# Reading a nanobody interface on glutathione S-transferase

The starting design is a 118-residue nanobody (VHH) that has no well-defined modelled position on its target, a bacterial glutathione S-transferase. All structures and binding effects here are computed estimates that only experiments could confirm.

Target sequence: MKLYWCEQTRAFRIVWMLEELGEPYERIRVGIRDGENRDDPDFRAASPMGKVPAISDGSTRLWDSGAICLYLADKYPKDGLGVPIDDPRRGEFLQWLMFTNSVIEPAMVERFMNLEPKPSSYGHGSFDSMIAVLERGVAGGPWIMGERFTAADVLIGSSVHVMDLFGILPDSPLLKDYVERCRDRPALQKALVLDRPA

Starting design: QVQLVEYGGGSVQAGGYLRLSCVASGSLLGFSFLGWYRQAPGKERELVASILNDGNIKYADSVKGRFTISRDNAKNTVYLQMNSLKPEDTAVYYCAAIDISDDYVLYWGQGTQVTVSS

Modelled complex:
């Protein structure tokens, strides 16, 4: 399996996912800014938008961190980061996986771009409503799905980590405690070391 | 291609002051986030102060009332005024920026040492 990534991008969340799984992978750097491997045909086939992260797994090519996390969780069910299709909580698992890219990411863009909030028009609602949903999600702790850490926590936890890193995470004891629990995981610690600039 | 270079670090006595500068090789107007981080020995890098594109400013609780972040767009420079320095402020200080046009890639300066003696 090949992971196309770049340091200091949201691609680190897939490094974290793979480290939590403990499955073998090869990281291929795509220099978002310096152009390294950006025109590689194998990368462009895996990422039509030219963005990271993307994976190549035999003949399978995927982009989108949510899709990649779901794919990996279902590919390696014995590693315990997924929820099976026939599990009554499968729908809840899918909604948290989708929440990252459909709600959190657009809400962060709204905050960083200083866009006027239009919650009835925007599919993501607002930054404040996104935070409120996250607080409710982690309140039953320790993880977003309850007692077991899953791929939903990789996506949600990496997003809360990024918001905290950039100073836009509200002063929420629930979210601050949650992100510290994520940071205590050896797999995230390793992913952050691998994410350091060269 | 953006480079960030920090200046103004050094050694001071507790209660003293320093002013850090971060000079960007390009326009600050392209950045949605400008921030100062610090890393003490054996600790993780932590956010000290930030300015968002809307002018919203945030400080770490440990520095509120003592540190002031500001920017000079004409000089492509971000400042950190550090007053009432304490020994626990001893760290390497890093400037950071997010270039929104490049998929939110975070740029770091090389760092400048601040040492506060008791």

Numbering runs sequentially along each chain, without an antibody scheme. Each mutant carries two swaps in the binder and is compared with the working design, the best one so far.

## The CDR2 and CDR3 loops

The first mutant combines p.Asn53Gln, which lengthens an amide side chain in CDR2, with p.Ile98Val, which shortens a hydrophobic one in CDR3. Neither original residue has assignable contacts. Predicted binding stays about the same, and the nanobody's placement remains too uncertain to interpret.

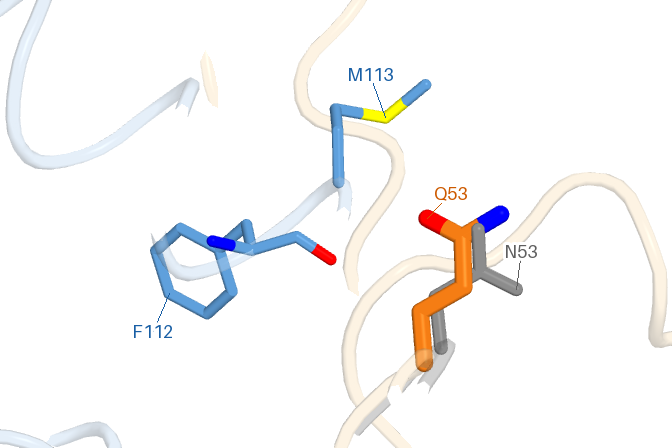
The p.Asn53Gln swap, with the old side chain in gray, the new one in orange, and target Phe112 and Met113 in blue. Here and below, any dashes link polar atoms that lie close in one sampled model; some don't hold up in repeat predictions, and the text doesn't count them.

Next, p.Lys58Leu removes a CDR2 charge and p.Leu106Tyr adds a CDR3 ring, again at positions without known partners. The mutant ties with the starting design in silico and is set aside. Leu58 finds no lasting contact, while Tyr106 forms a backbone-to-backbone hydrogen bond with target Gln8 and rests against Gln8, Thr9 and Phe166. Why this brings no gain is unclear.

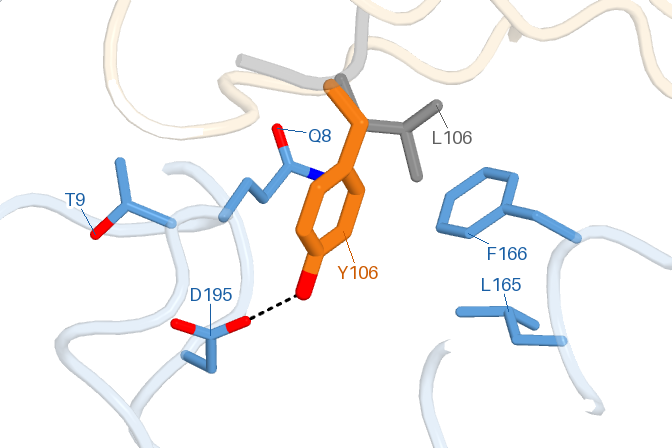
The p.Leu106Tyr swap with target Gln8, Thr9 and Phe166.

Also made in the unplaced starting design, p.Leu52Val trims a CDR2 side chain and p.Val105Tyr enlarges one in CDR3. The modelled interaction hardly changes. No reliable orientation emerges, and neither swap is kept.

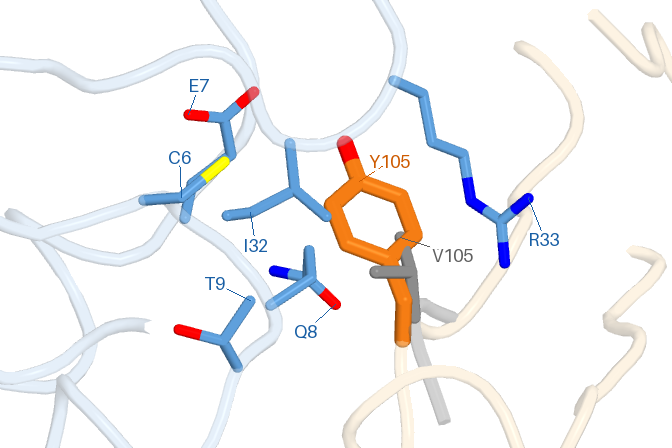
The p.Val105Tyr swap with target Gln8, Thr9, Ile32 and Arg33.

The swaps p.Val105Ala and p.Leu106Ile alter CDR3 neighbours that still lack defined contacts. This mutant is predicted to improve binding and becomes the working design. Ala105 only grazes target Gln8, Ile32 and Arg33, while Ile106 lies against target Phe166 and hydrogen-bonds through its backbone to Arg33. A small residue beside a β-branched one may help the loop settle, though their contributions cannot be separated.

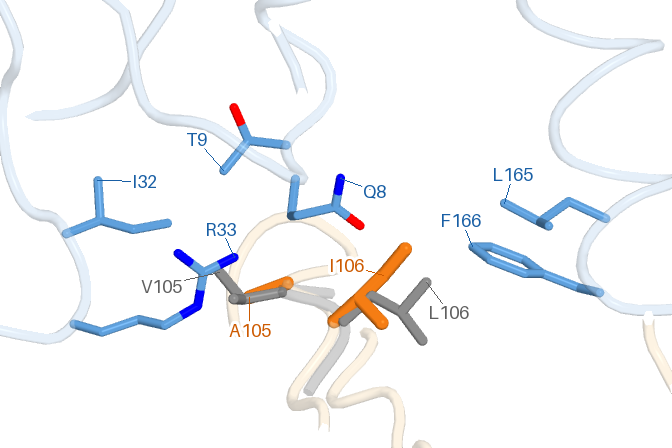
The p.Val105Ala and p.Leu106Ile swaps with target Gln8, Ile32, Arg33 and Phe166.

## Around target Phe112 and Phe166

In CDR1, Ser32 now touches target Phe112, and in CDR3, Tyr104 lies against target Arg10, Met108 and Phe112. With p.Ser32Trp and p.Tyr104Leu, the modelled interaction gets weaker. The nanobody can no longer be placed reliably. Tryptophan may be too bulky at position 32, or leucine may cover the target less well than a flat ring at 104.

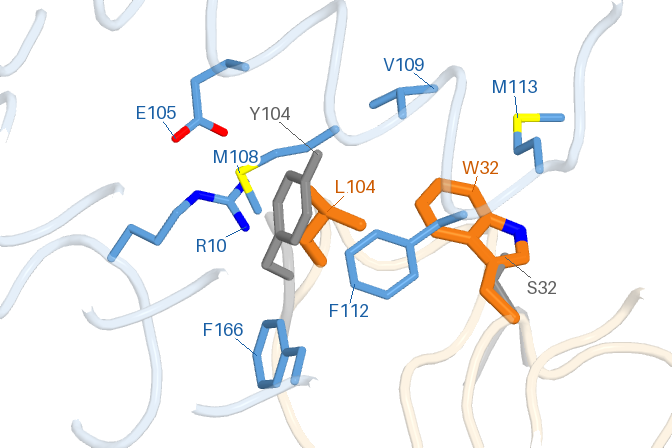
The p.Ser32Trp and p.Tyr104Leu swaps with target Arg10, Met108 and Phe112.

Starting from those same contacts, p.Ser32Ile and p.Tyr104Phe make both positions less polar. The result is level by the score, so the working design stands. Ile32 reaches target Phe112 and Met113, and Phe104 meets target Arg10, Val109 and Phe112. Binder Ile100 loses its contact with Phe112, however, so gains and losses may cancel.

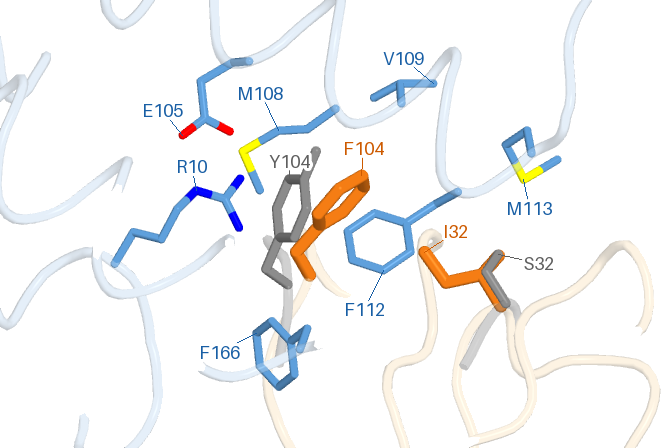
The p.Ser32Ile and p.Tyr104Phe swaps with target Arg10, Val109, Phe112 and Met113.

Binder Ile98 leans on target Phe166, and Ala105 brushes target Gln8, Ile32 and Arg33. The mutant carrying p.Ile98Val and p.Ala105Pro underperforms in silico. Val98 still meets Phe166, and Pro105 skims target Gln8, Thr9 and Arg33, so the contacts explain little. Valine may cover less of the ring, or proline may restrict the loop's backbone unfavorably.

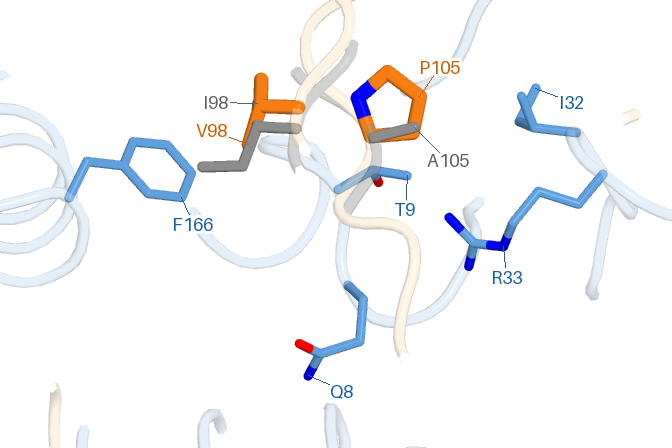
The p.Ile98Val and p.Ala105Pro swaps with target Gln8, Arg33 and Phe166.

The next pair is p.Lys58Tyr and p.Tyr104Trp. Lys58 touches target Gly167 and hydrogen-bonds to its backbone, while Tyr104 sits on target Arg10, Met108 and Phe112. Predicted binding is essentially unchanged, and the pair is not adopted. Trp104 adds target Val109 and Phe166, whereas Tyr58 stays on Gly167 without the hydrogen bond, a loss that may offset the wider packing. Elsewhere, binder Gln1 bonds to the backbone of target Arg33, and binder Leu47 reaches Phe166.

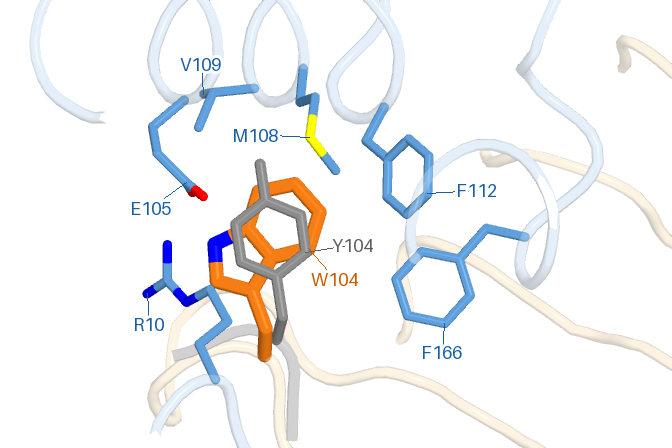
The p.Tyr104Trp swap with target Arg10, Met108, Val109, Phe112 and Phe166.

The swaps p.Ser32Pro and p.Asp54Met replace residues that touch target Phe112 and Asn114, respectively. The mutant is neither superior nor inferior by the score and is left behind. Pro32 contacts target Phe112 and Met113, and Met54 remains against Asn114, which suggests that this contact does not require a negative charge.

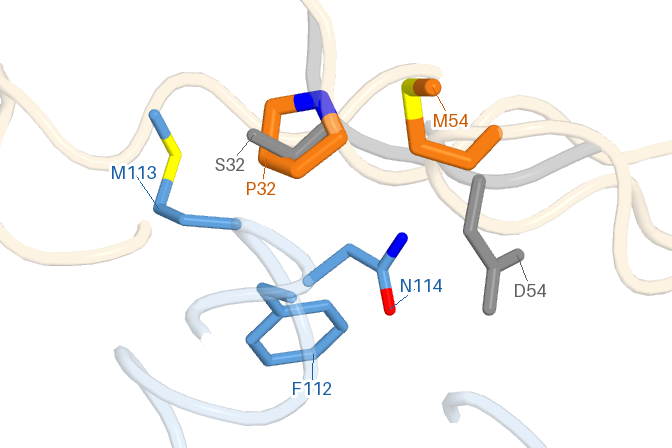
The p.Ser32Pro and p.Asp54Met swaps with target Phe112, Met113 and Asn114.

Binder Phe33 contacts target Phe112 and Phe166, and Tyr104 shares Phe112 while also touching target Arg10 and Met108. Combining p.Phe33Ala with p.Tyr104Trp makes the modelled interaction stronger, and both swaps enter the working design. Ala33 keeps only a glancing contact with Phe112, while Trp104 retains the tyrosine's partners and adds Phe166. Binder Lys58 gains a hydrogen bond to the backbone of target Leu169. Removing one ring may make room for a larger one nearby, but neither swap is tested alone.

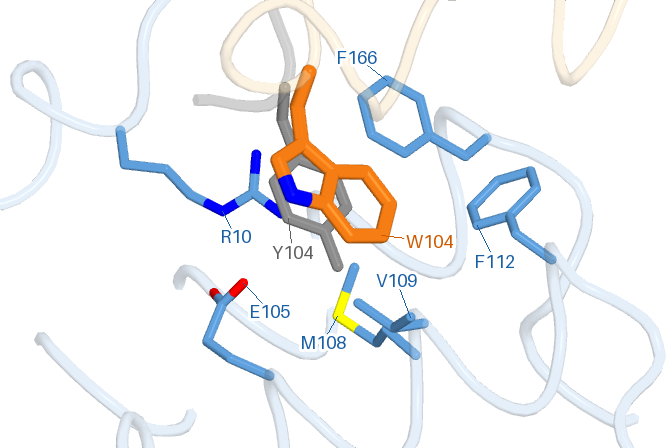
The p.Tyr104Trp swap with target Arg10, Met108, Phe112 and Phe166.

Both Ile98 and Trp104 now contact target Phe166, with Trp104 also covering target Arg10, Met108 and Phe112. Introducing p.Ile98Lys and p.Trp104Tyr is predicted to impair binding severely. Lys98 stays against Phe166. Tyr104 lies among target Thr9, Arg10, Arg13, Glu105 and Val162, hydrogen-bonding to Arg13 and Glu105. Binder Leu52 loses target Phe112, and binder Trp108 loses target Pro197. The new polar bonds probably cannot repay the lost packing and the cost of putting a charge in a hydrophobic patch.

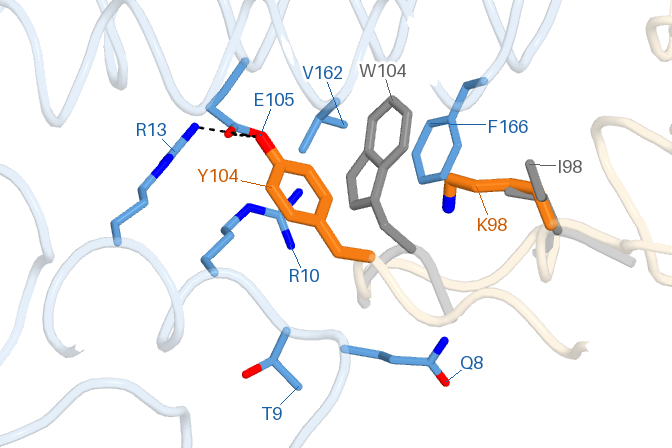
The p.Ile98Lys and p.Trp104Tyr swaps with target Arg10, Arg13, Glu105 and Phe166.

## The CDR2 edge and the CDR3 flank

Binder Leu52 rests on target Phe112 and Ile168, while Ala105 just reaches target Arg33. The mutant with p.Leu52Trp and p.Ala105Val is far inferior by the score. Trp52 keeps Phe112 but loses Ile168, and Val105 only brushes target Gln8, Thr9, Ile32 and Arg33. Binder Asp103 gains contact with target Thr9 and a hydrogen bond to the Arg10 backbone, but binder Trp108 leaves target Pro197. Extra bulk at either position may shift the fit.

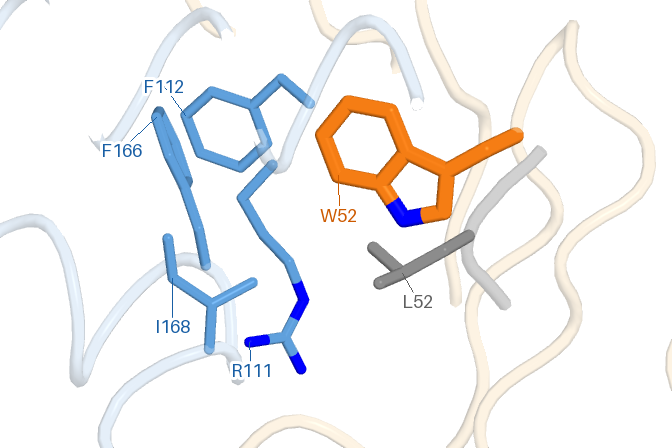
The p.Leu52Trp swap with target Arg111, Phe112, Phe166 and Ile168.

The swaps p.Ser32Arg and p.Asn56Arg add positive charge where Ser32 touches target Phe112 and Asn56 grazes target Arg111. The modelled interaction gets much weaker. Arg32 lies against target Met113. Arg56 meets target Arg111 and Asn114 and bonds to the Arg111 backbone, but brings like charges close together. Binder Asp54 loses its salt bridge to Arg111 while gaining a hydrogen bond to Asn114, and binder Leu52 loses target Ile168. Repulsion in place of attraction is a plausible cause.

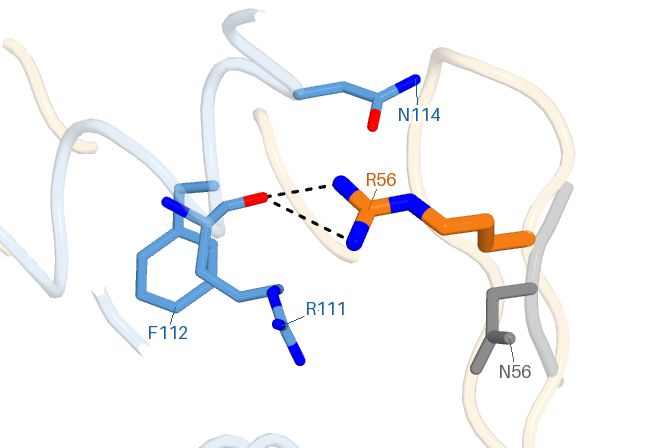
The p.Asn56Arg swap with target Arg111, Phe112 and Asn114.

Binder Lys58 touches target Gly167 and bonds to the Leu169 backbone, while Ile106 sits against target Phe166. With p.Lys58Tyr and p.Ile106Val, the mutant underperforms by a wide margin in silico. Tyr58 keeps Gly167 without the hydrogen bond, and Val106 still reaches Phe166. The lost bond, tyrosine's bulk or valine's thinner packing could each contribute.

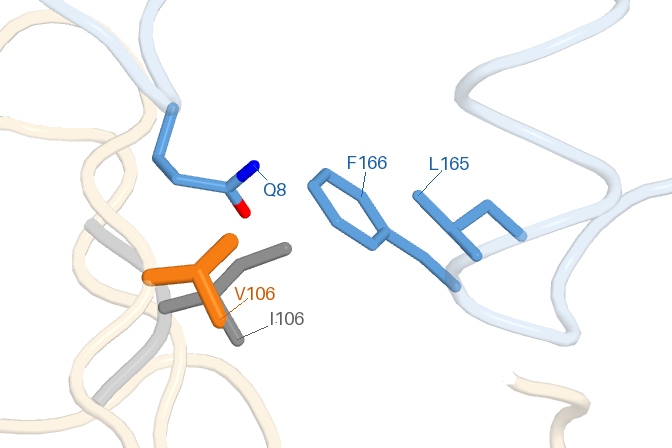
The p.Ile106Val swap with target Gln8, Leu165 and Phe166.

Together, p.Trp104Leu and p.Ala105Trp move the tryptophan one place along CDR3. Beforehand, Trp104 covers target Arg10, Met108, Phe112 and Phe166, and Ala105 scarcely meets target Arg33. The move is predicted to impair binding. Leu104 now faces target Gln8 and Arg33, while Trp105 hydrogen-bonds to the Gln8 backbone and lies among target Thr9, Arg10, Phe12, Val162 and Phe166. Binder Ile100 gains contacts with Arg10 and Phe166, but binder Lys58 approaches the like-charged target Lys176. The rearrangement apparently costs more than it returns.

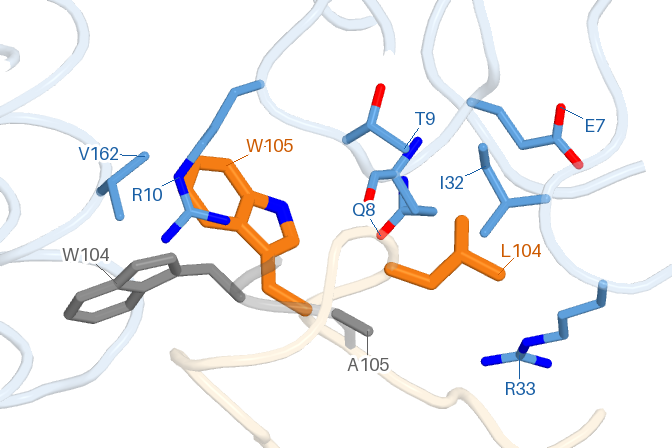
The p.Trp104Leu and p.Ala105Trp swaps, with the old binder overlaid on the new pose, beside target Gln8, Arg10, Arg33 and Val162.

The swap p.Lys58His replaces the residue that meets target Gly167 and Leu169, and p.Ser101Glu replaces a CDR3 serine with no persistent partner. This mutant outperforms the working design in silico, and both swaps are kept. His58 stays against Gly167 without the Leu169 bond, so that bond appears dispensable. Glu101 hydrogen-bonds through its backbone to target Lys51. Its negative charge may suit the lysine's surroundings, although no salt bridge between them is modelled and either swap could be responsible.

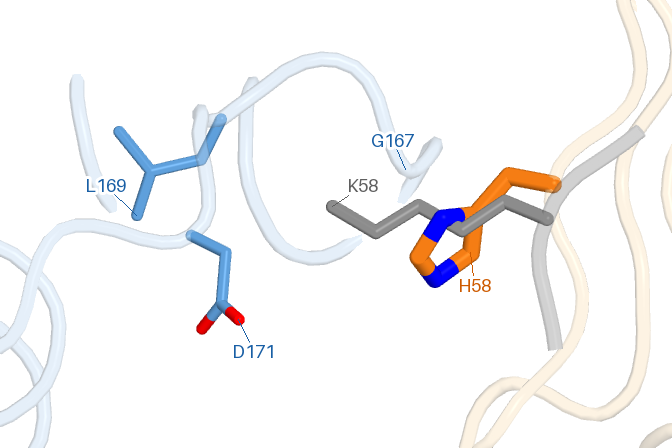
The p.Lys58His swap with target Gly167, Leu169 and Asp171.

## The whole interface

The best design overall carries p.Phe33Ala, p.Lys58His, p.Ser101Glu, p.Tyr104Trp, p.Val105Ala and p.Leu106Ile. It is far superior to the starting design by the score, and its interface is predicted with moderate confidence.

Final design: QVQLVEYGGGSVQAGGYLRLSCVASGSLLGFSALGWYRQAPGKERELVASILNDGNIHYADSVKGRFTISRDNAKNTVYLQMNSLKPEDTAVYYCAAIDIEDDWAIYWGQGTQVTVSS

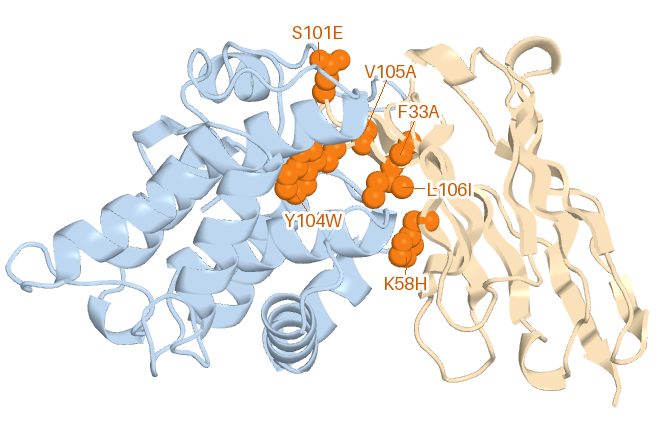
The final complex, with the target in pale blue, the binder in pale orange and the side chains that differ from the start as orange spheres.

The predictions favor hydrophobic cover for target Phe112 and Phe166, supplied by binder Leu52, Ile98, Ile100 and Ile106. They also favor an aromatic residue at binder position 104, best represented by tryptophan with small alanines at 33 and 105. In the final model, Trp104 sits among target Arg10, Phe12, Arg13, Glu105, Met108, Ser159 and Val162.

Around this core, the models favor acidic or neutral polar residues facing the target's positive charges. Binder Asp102 and Asp103 form salt bridges with target Arg38 and Arg10, respectively, and binder Asn56 hydrogen-bonds to target Arg111. The CDR3 backbone bonds to target Gln8, Arg10, Arg33 and Lys51. Binder Tyr37, Ser50 and His58 line the target stretch from Leu165 to Gly167.

Because the swaps come in pairs, warnings about single positions remain tentative. The predictions argue against arginine at binder positions 32 and 56, lysine at 98, tryptophan at 32 or 52, and leucine at 104. They also discourage tyrosine at 58, shortening Ile98 or Ile106, and replacing Ala105 with anything bulkier or more rigid.